# Study Guide: Nanobody Mutations Against a Brevibacillus Repair Endonuclease

The target is a nucleotide excision repair endonuclease from Brevibacillus, and the binder is a nanobody, with each chain numbered sequentially as shown.

Target: MINITVPDYQEIIIYRDIKSLRVIPRHRGGIYALFDKHDQLLWGGKSGNLRRRVRSHTTGKNKDTMAWHKEVSQIQIIYVEDAVDRAIYEAYMIGRSNPRPRYNVDLNLE

Starting nanobody, the first incumbent: QVQLVESGGGLVQVGGSLRLSCVVSGSTFNTSTIGWYRQAPGKRREMVADINSIFFTNYAGSVKGRFTISRDNAKKTSYLQMNNVKPEDTGVYYCRLKSTDVYWGQGTQVTVSS

The predicted pose of the binder on its target:
Amino acid sequence: MINITVPDYQEIIIYRDIKSLRVIPRHRGGIYALFDKHDQLLWGGKSGNLRRRVRSHTTGKNKDTMAWHKEVSQIQIIYVEDAVDRAIYEAYMIGRSNPRPRYNVDLNLE
Amino acid sequence: QVQLVESGGGLVQVGGSLRLSCVVSGSTFNTSTIGWYRQAPGKRREMVADINSIFFTNYAGSVKGRFTISRDNAKKTSYLQMNNVKPEDTGVYYCRLKSTDVYWGQGTQVTVSS
Repeated sequence: MINITVPDYQEIIIYRDIKSLRVIPRHRGGIYALFDKHDQLLWGGKSGNLRRRVRSHTTGKNKDTMAWHKEVSQIQIIYVEDAVDRAIYEAYMIGRSNPRPRYNVDLNLE
Repeated sequence: QVQLVESGGGLVQVGGSLRLSCVVSGSTFNTSTIGWYRQAPGKRREMVADINSIFFTNYAGSVKGRFTISRDNAKKTSYLQMNNVKPEDTGVYYCRLKSTDVYWGQGTQVTVSS
């Protein structure tokens, strides 16, 4: 088992309205989680540009989510500036989920 | 109505172990951060540990390596495993749920004796 040390206190930013995505700063990186209205984890991911990535998931423009983007009800973000850390934290989030995120069907595509 | 019920507190000897539980009802547990705070007599309530909706954890420096927070979303329960306890760990332990609002439990007493 890989032991991961995370920074003290992680601030989660919660967005429940697609119009509020403008509050996500441009060009900030991190990890994100998409939940449905029943609090089920739909998808976990990472990006160097969270605002663009999350918008693509909620507007039907992302191939990974275009079939189910309307199920997204809540979006949670942790800012992570280092790209290697983002990859580690994404794997941690997805691997700790039980059941796994509903739509993350291939954990090796990154 | 959101309710948080702590249990598992009691008397424990220095160096011993104790596991606290917090059962949450009437909430969006899976998407919330849940944590444990403690208050010793004459001191302010302080953060001990928390775990967010994607299982990342934070610990106070004084408990790192000794305490482990976990969550079971199916049971809407958080656990605080307290190992190698010290006299300084004595206090009332409160469960805290952070969603849109903040909710607190009633607390459970932990007393560390020699």

All structures and binding outcomes here are computed estimates, not measurements, and would need experiments to confirm them.

1. T31S and T57A are made together in the nanobody. Thr31 packs on the target's Phe35, Asp39 and Gln74, and its backbone hydrogen-bonds to Gln76; Thr57 only grazes the target's Val6 and Pro7. Comment on whether the pair favours or disfavours binding to the target. It is predicted to do neither, so the incumbent stays. Ser31 keeps the packing on Phe35 and gains hydrogen bonds to Asp39, while Ala57 has no steady contact. Serine retains threonine's hydroxyl, which may be why so little changes.

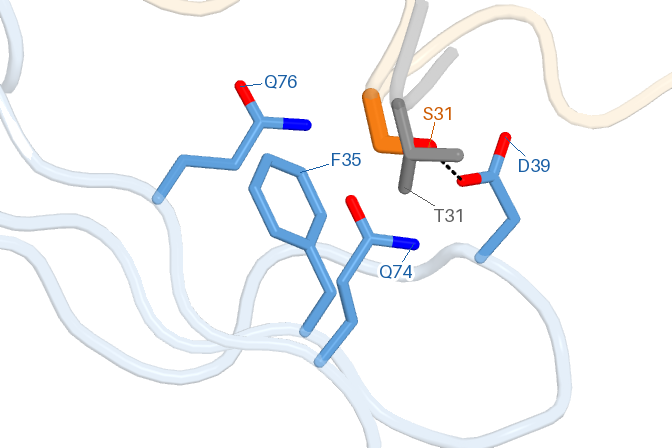
Close-up of T31S with the target's Phe35, Asp39, Gln74 and Gln76; the old side chain is gray, the new one orange and the target's residues blue. These views use one predicted model apiece and draw its polar contacts as dashes; the text goes by what most predictions agree on, which may be fewer bonds.

2. D50W and F56W go into the incumbent. Asp50 barely reaches the target's Tyr9, whereas Phe56 packs on its Ile31, Tyr89, Tyr92 and Met93. Is the double variant predicted to strengthen or weaken binding to the target? Predicted to weaken it, so the incumbent stays. Trp50 still makes only marginal contact with Tyr9. Trp56 keeps both tyrosines and reaches Val6 and Ile78, but loses Met93, and neighbouring Phe55 loses its backbone hydrogen bond to Tyr92. Tryptophan's extra bulk may disturb the fit, though the two mutations are not separated.

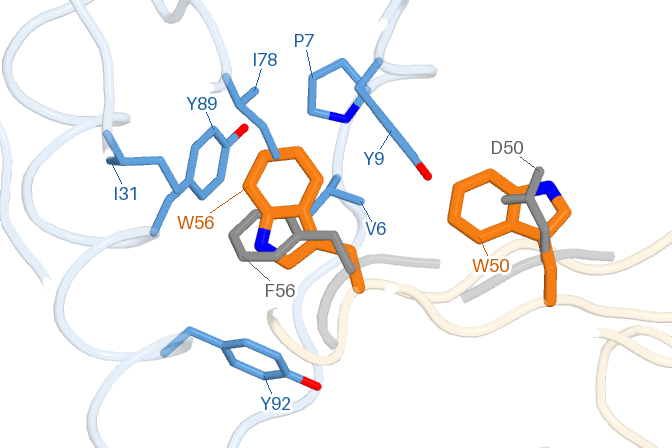
Close-up of F56W and D50W with the target's Val6, Pro7, Tyr9, Ile31, Ile78, Tyr89 and Tyr92.

3. This trial combines T28V, S53Y, F56L and N58F. In the incumbent, Thr28 packs on the target's Asp39, Ser53 hydrogen-bonds to Gln76, Phe56 sits among Ile31, Tyr89, Tyr92 and Met93, and Asn58 packs on Tyr9 while its side chain hydrogen-bonds to that residue's backbone. If these were the only differences from the incumbent, would predicted binding remain the same? No, it would decrease greatly, and the incumbent stays. The model settles on no reliable placement, so new contacts cannot be read. Losing the polar side chain of Asn58 may contribute.

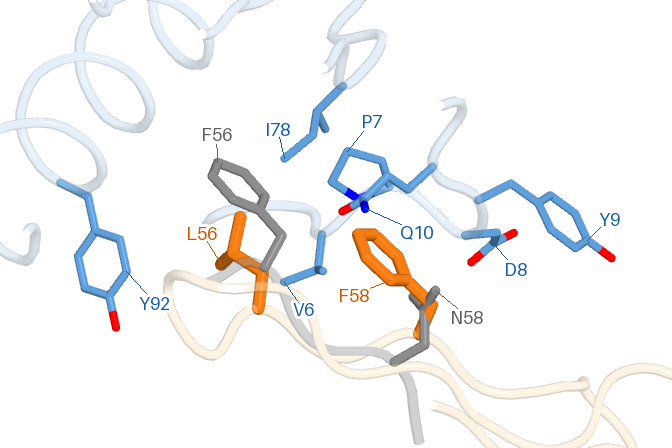
Close-up of F56L and N58F with the target's Val6, Pro7, Asp8, Tyr9, Gln10, Ile78 and Tyr92.

4. N52V, F56D and N58Y are introduced together. Asn52 packs on the target's Ile12, Phe56 on its Ile31, Tyr89, Tyr92 and Met93, and Asn58 both packs on and hydrogen-bonds to Tyr9. Does this set strengthen the binding of the nanobody to the target? No, predicted binding gets much weaker, and the incumbent stays. The modelled complex is too uncertain to show what the new residues touch. A likely problem is F56D, which puts a negative charge where an aromatic ring met largely hydrophobic and aromatic residues.

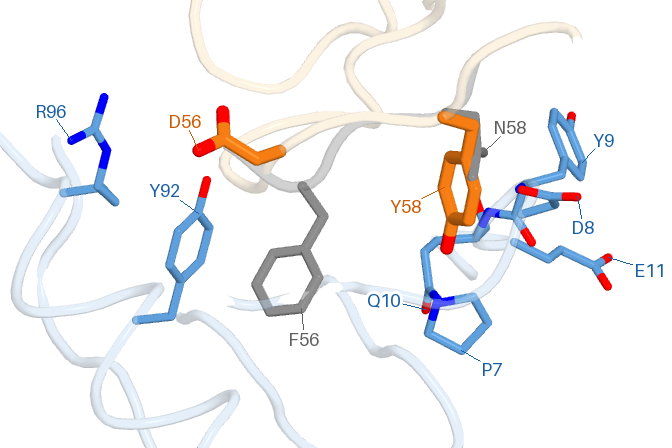
Close-up of F56D and N58Y, laid onto the earlier design's pose, with the target's Pro7, Asp8, Tyr9, Gln10, Glu11, Tyr92 and Arg96.

5. The mutations are T31R, N58Y and T100R. Thr31 packs on the target's Phe35, Asp39 and Gln74, Asn58 contacts Tyr9, and Thr100 lies at the edge of contact with Arg16. If all three were made, would you call the result a stronger or weaker binder? Stronger, by prediction, and this variant becomes the incumbent. The pose shifts. The side chain of Arg31 hydrogen-bonds to Ser73, Gln74 and the backbone of Asp36, Tyr58 packs on Tyr9, and Arg100 forms a salt bridge with Asp17. Added positive charge near target acids probably helps, but the contributions are not separated.

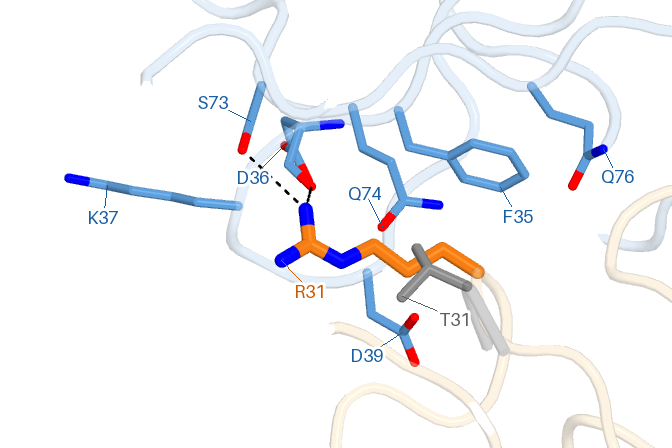
Close-up of T31R with the target's Phe35, Asp36, Lys37, Asp39, Ser73, Gln74 and Gln76.

6. T28H and R31V are tried on the new incumbent. Thr28 packs on the target's Asp39; Arg31 packs around Phe35 and Asp39 and hydrogen-bonds to Ser73, Gln74 and the backbone of Asp36. Comment on whether the pair favours or disfavours binding. It is predicted to disfavour it, and the incumbent stays. Val31 still packs on Phe35, Asp39 and Gln74, but the side-chain hydrogen bonds vanish. His28 gains a backbone hydrogen bond to Asp39, while Phe29 and Asn30 lose theirs. Valine's lack of charge and polar groups is a plausible cause.

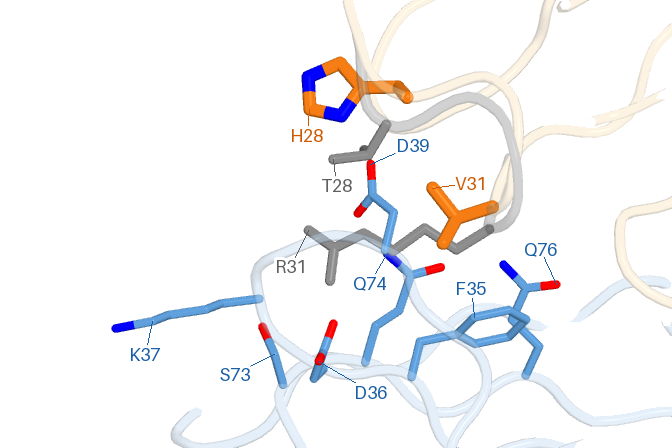
Close-up of R31V and T28H with the target's Phe35, Asp36, Lys37, Asp39, Ser73, Gln74 and Gln76.

7. R31S, F56W, K98G and R100G are combined. Besides the contacts of Arg31, the incumbent has Phe56 packed on the target's Pro7, Ile31, Ile78, Tyr89 and Tyr92, Lys98 in a salt bridge with Glu11, and Arg100 in one with Asp17. Is this variant predicted to strengthen or weaken binding? Predicted to weaken it greatly, so the incumbent stays. No dependable interface emerges. Removing three positive side chains that face target acids may well be costly.

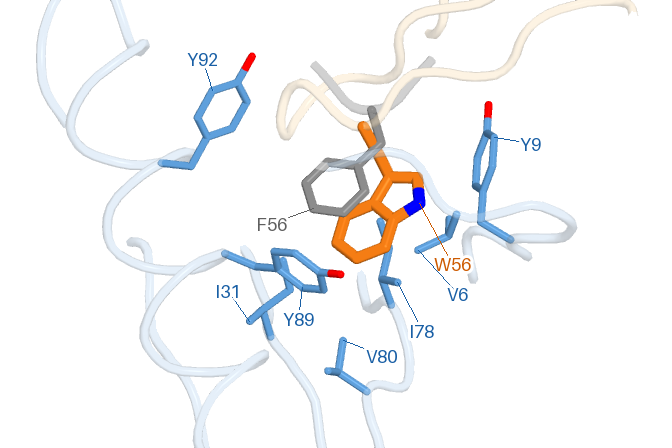
Close-up of F56W with the target's Val6, Tyr9, Ile31, Ile78, Val80, Tyr89 and Tyr92.

8. S53I, F56I, Y58E and R100Y arrive together. Ser53 packs on the target's Phe35 and hydrogen-bonds to Gln76; Phe56 packs on Pro7, Ile31, Ile78, Tyr89 and Tyr92; Tyr58 packs on Tyr9; Arg100 pairs with Asp17. If these were the only differences from the incumbent, would predicted binding remain the same? No, it would fall sharply, and the incumbent stays. The new contacts cannot be resolved. One likely factor is R100Y, which gives up the positive charge opposite Asp17.

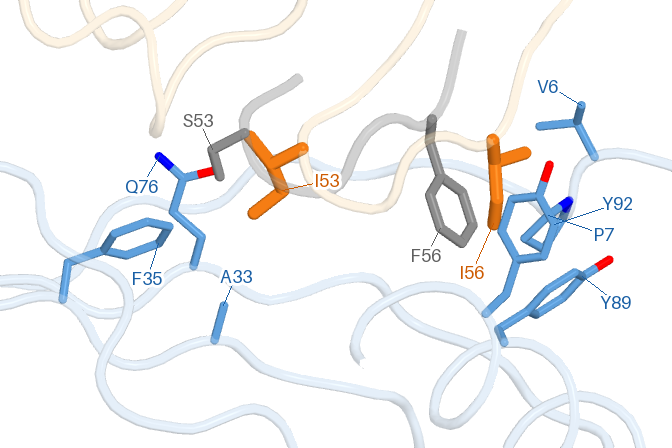
Close-up of F56I and S53I with the target's Val6, Pro7, Ala33, Phe35, Gln76, Tyr89 and Tyr92.

9. N30L, I54T and S99F change three loops. Asn30 packs on and hydrogen-bonds to the target's Asp39, Ile54 packs on Gln76, Ile78 and Met93, and the backbone of Ser99 hydrogen-bonds to Tyr15. Does this combination strengthen the binding of the nanobody? No, binding is predicted to get much weaker, and the incumbent stays. The computed pose is unreliable, so it reveals no replacement contacts. Threonine is more polar than isoleucine, which may suit the surface around Ile78 and Met93 poorly.

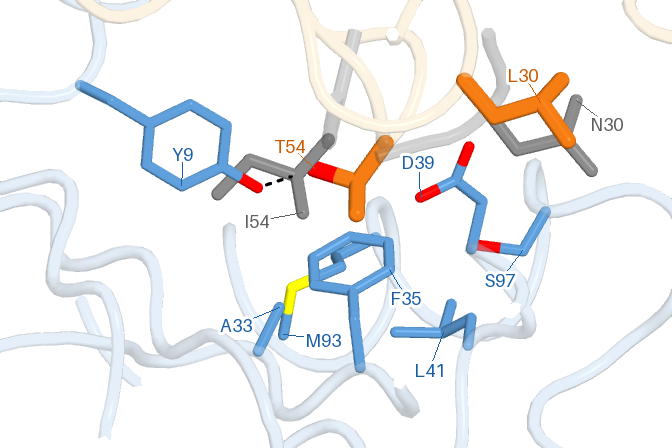
Close-up of I54T and N30L with the target's Tyr9, Ala33, Phe35, Asp39, Leu41, Met93 and Ser97.

10. Here the mutations are F29V, F55M, F56E and Y58Q. Phe29 has a backbone hydrogen bond to the target's Asp39; Phe55 packs on Tyr92 and Arg96; Phe56 covers Pro7, Ile31, Ile78, Tyr89 and Tyr92; Tyr58 packs on Tyr9. If they were made, would you call the result a stronger or weaker binder? Much weaker, as predicted, and the incumbent stays. The interface cannot be placed with confidence. Three aromatic rings are lost from this side of the nanobody, and F56E also adds a charge, a likely burden in such surroundings.

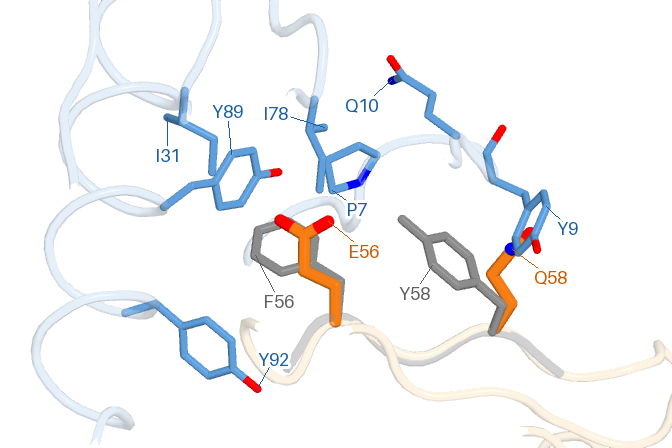
Close-up of F56E and Y58Q, laid onto the earlier design's pose, with the target's Pro7, Tyr9, Gln10, Ile31, Ile78, Tyr89 and Tyr92.

11. T28H, N30Y and R100Y are made at once. Thr28 and Asn30 both contact the target's Asp39, and Arg100 packs on Tyr15 and forms a salt bridge with Asp17. Comment on whether this set favours or disfavours binding. It is predicted to disfavour it strongly, and the incumbent stays. Again the contacts are left undefined. Tyrosine cannot supply arginine's positive charge beside Asp17, a possible reason that remains entangled with the other two changes.

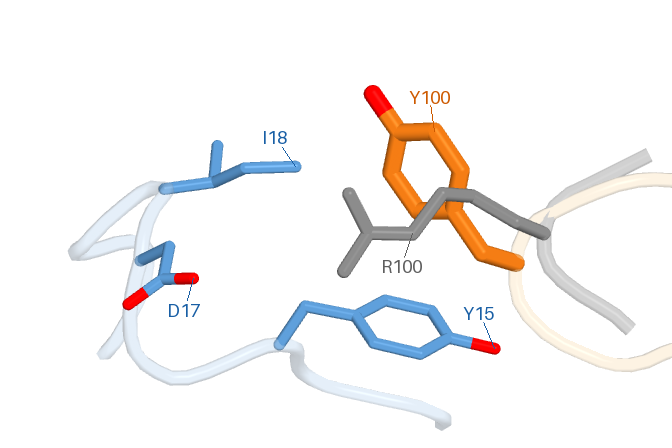
Close-up of R100Y with the target's Tyr15, Asp17 and Ile18.

12. T28V and I54V are paired. Thr28 packs on the target's Asp39, and Ile54 on its Gln76, Ile78 and Met93. Is this variant predicted to strengthen or weaken binding? Predicted to weaken it, so the incumbent stays. Val54 retains only Met93, and Val28 makes a backbone hydrogen bond to Asp39. Arg31 gains a salt bridge with Asp39 but loses its side-chain bonds to Ser73 and Gln74. Valine's smaller size probably leaves the surface near residue 54 less well covered.

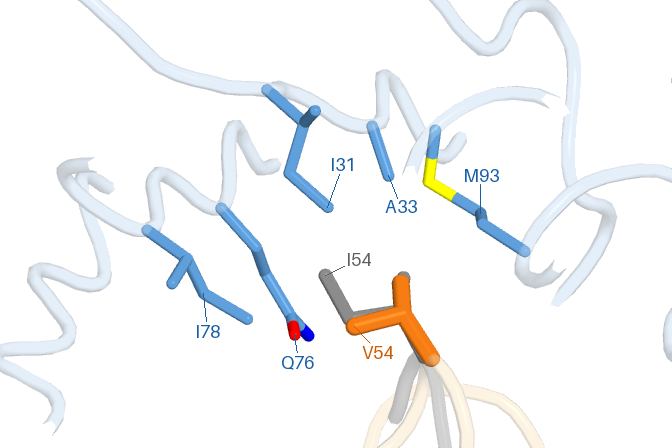
Close-up of I54V with the target's Ile31, Ala33, Gln76, Ile78 and Met93.

13. T28G and I54P alter the same two positions, where Thr28 packs on the target's Asp39 and Ile54 on Gln76, Ile78 and Met93. If these were the only differences from the incumbent, would predicted binding remain the same? No, it would drop heavily, and the incumbent stays. No trustworthy arrangement is found. Proline restricts the backbone and glycine loosens it, so altered loop shapes are one possible explanation.

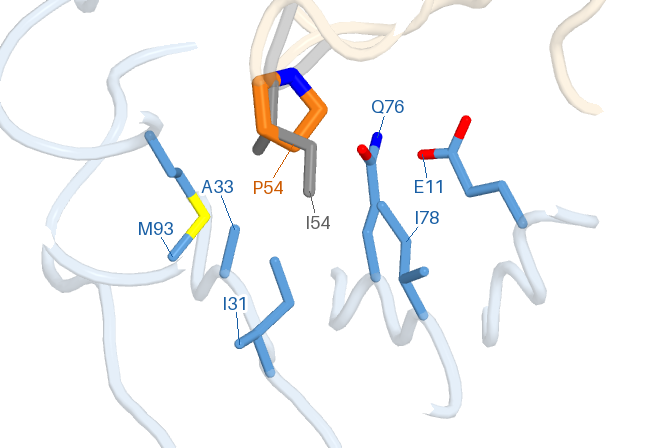
Close-up of I54P with the target's Glu11, Ile31, Ala33, Gln76, Ile78 and Met93.

14. F56L and Y58R are tested together. Phe56 packs on the target's Pro7, Ile31, Ile78, Tyr89 and Tyr92, and Tyr58 on its Tyr9. Does the pair strengthen the binding of the nanobody to the target? No, binding is predicted to get weaker, and the incumbent stays. Leu56 contacts Val6, Tyr9, Ile78 and Tyr92 but no longer Ile31 or Tyr89, while Arg58 still packs on Tyr9. Losing the aromatic ring at 56 is a reasonable suspect.

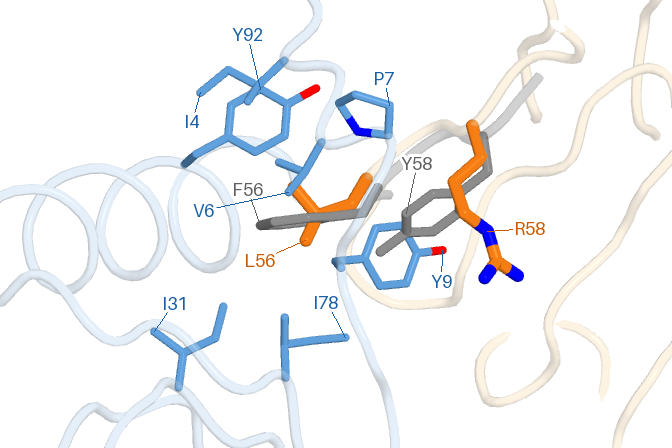
Close-up of F56L and Y58R with the target's Ile4, Val6, Pro7, Tyr9, Ile31, Ile78 and Tyr92.

15. I54V, Y58S and R100W are combined. Ile54 packs on the target's Gln76, Ile78 and Met93, Tyr58 on Tyr9, and Arg100 on Tyr15 with a salt bridge to Asp17. If they were made, would you call the result a stronger or weaker binder? Much weaker, by prediction, and the incumbent stays. Val54 keeps only Met93, Ser58 has little left of Tyr9, and Trp100 packs on and hydrogen-bonds to Tyr15 without the salt bridge. Smaller side chains and a lost charge may act together.

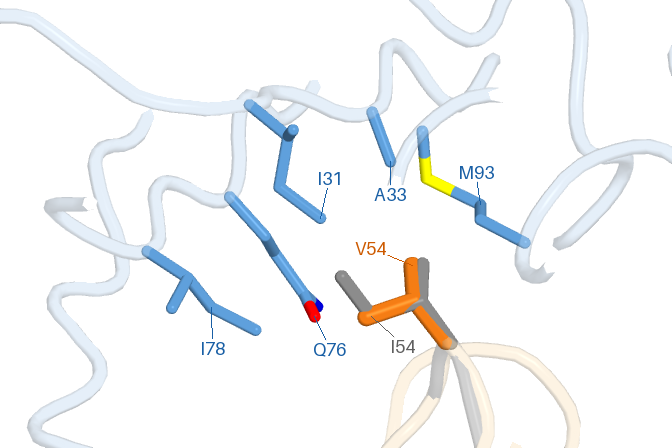
Close-up of I54V with the target's Ile31, Ala33, Gln76, Ile78 and Met93.

16. I54F, Y58D, K98R and S99G enter together. Ile54 packs on the target's Gln76, Ile78 and Met93, Tyr58 packs on Tyr9, Lys98 forms a salt bridge with Glu11, and Ser99 has a backbone hydrogen bond to Tyr15. Comment on whether the set favours or disfavours binding. It is predicted to favour it, and the variant becomes the incumbent. Phe54 now also reaches Ile31, Tyr32, Ala33 and Ile77, and Arg98 keeps the salt bridge. Asp58 and Gly99 have no steady contact. The larger hydrophobic ring at 54 is the likeliest source of the gain, though it is not tested alone.

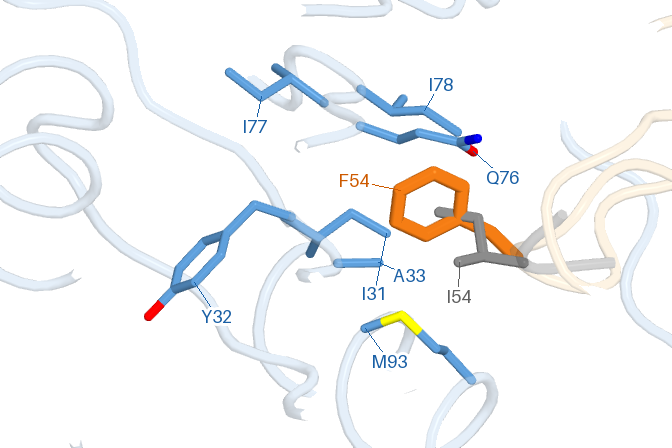
Close-up of I54F with the target's Ile31, Tyr32, Ala33, Gln76, Ile77, Ile78 and Met93.

17. T57A and D58Y are made in the new incumbent. The side chain of Thr57 hydrogen-bonds to the target's Thr5 and the backbone of Ile4, while Asp58 has no steady contact. Is this variant predicted to strengthen or weaken binding? Predicted to strengthen it, and it becomes the incumbent. Ala57 gives up those bonds and just brushes Val6. Tyr58 packs on Tyr9, its side chain hydrogen-bonds to the backbone of Pro7, and Phe54 gains packing on Ile12. An aromatic, uncharged residue at 58 probably outweighs the loss at 57.

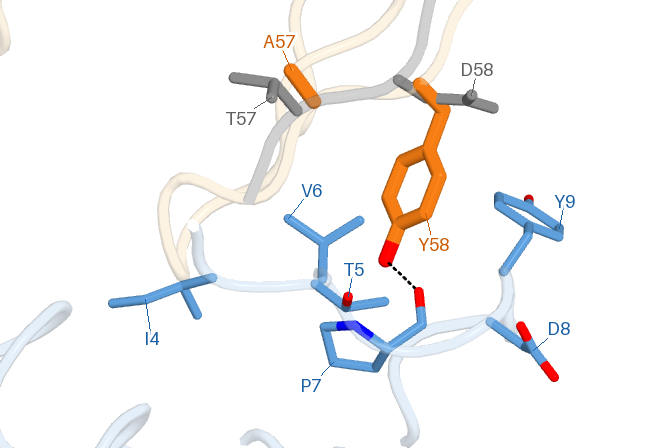
Close-up of T57A and D58Y with the target's Ile4, Thr5, Val6, Pro7, Asp8 and Tyr9.

18. N30Y and R98I are paired. Asn30 packs on the target's Asp39 and hydrogen-bonds to it through both backbone and side chain; Arg98 forms a salt bridge with Glu11. If these were the only differences from the incumbent, would predicted binding remain the same? No, it would decrease, and the incumbent stays. Tyr30 keeps the backbone bond and adds packing on Pro99 but loses the side-chain bond, and Ile98 has no steady contact. Isoleucine cannot pair with Glu11's charge, a likely part of the loss.

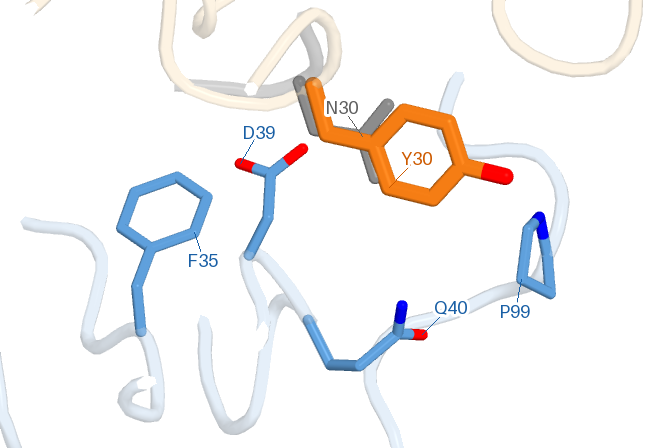
Close-up of N30Y with the target's Phe35, Asp39, Gln40 and Pro99.

The overall best is the variant from trial 17, predicted to bind far more strongly than the starting nanobody: QVQLVESGGGLVQVGGSLRLSCVVSGSTFNRSTIGWYRQAPGKRREMVADINSFFFAYYAGSVKGRFTISRDNAKKTSYLQMNNVKPEDTGVYYCRLRGRDVYWGQGTQVTVSS

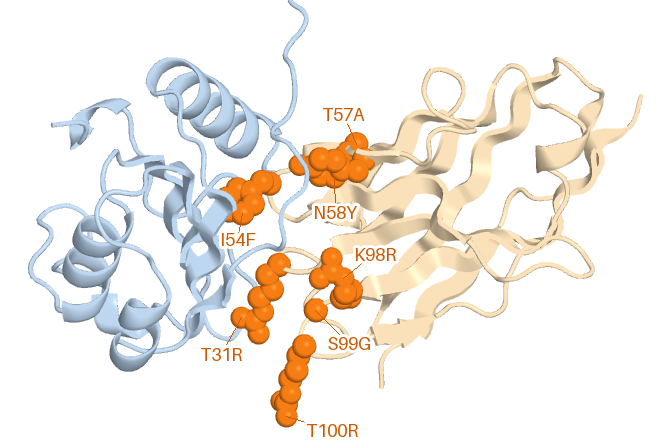
The whole final complex, with the target pale blue, the nanobody pale orange and the side chains that differ from the start shown as orange spheres.

What does this target want from a binder? The predictions favor a hydrophobic, largely aromatic centre flanked by positive charge. At 54, a large hydrophobic side chain looks best: phenylalanine covers the target's Ile31, Ile78 and Met93, while valine, threonine and proline appear only in weaker combinations. At 56, keep phenylalanine; tryptophan, leucine, isoleucine and acidic replacements all accompany predicted losses, though never alone. Tyrosine at 58 suits the target's Tyr9 and Pro7, but it also occurs in one failed combination, and aspartate there is tolerated in one improved set.

Around this centre, arginine at 31 suits the area near Asp36 and Asp39, and a positive residue at 98 can pair with Glu11. Arginine at 100 arrives with a predicted gain, and every later replacement accompanies a large loss, yet it has no listed contact in the final interface, so its role is unsettled. Asn30 is best left in place, as is Thr28, since no change at either accompanies a gain. Position 57 tolerates alanine. Above all, avoid acidic residues at 56, small or polar ones at 54, and the loss of positive charge at 31 and 98. Because most mutations are tested in groups, these are leanings rather than rules.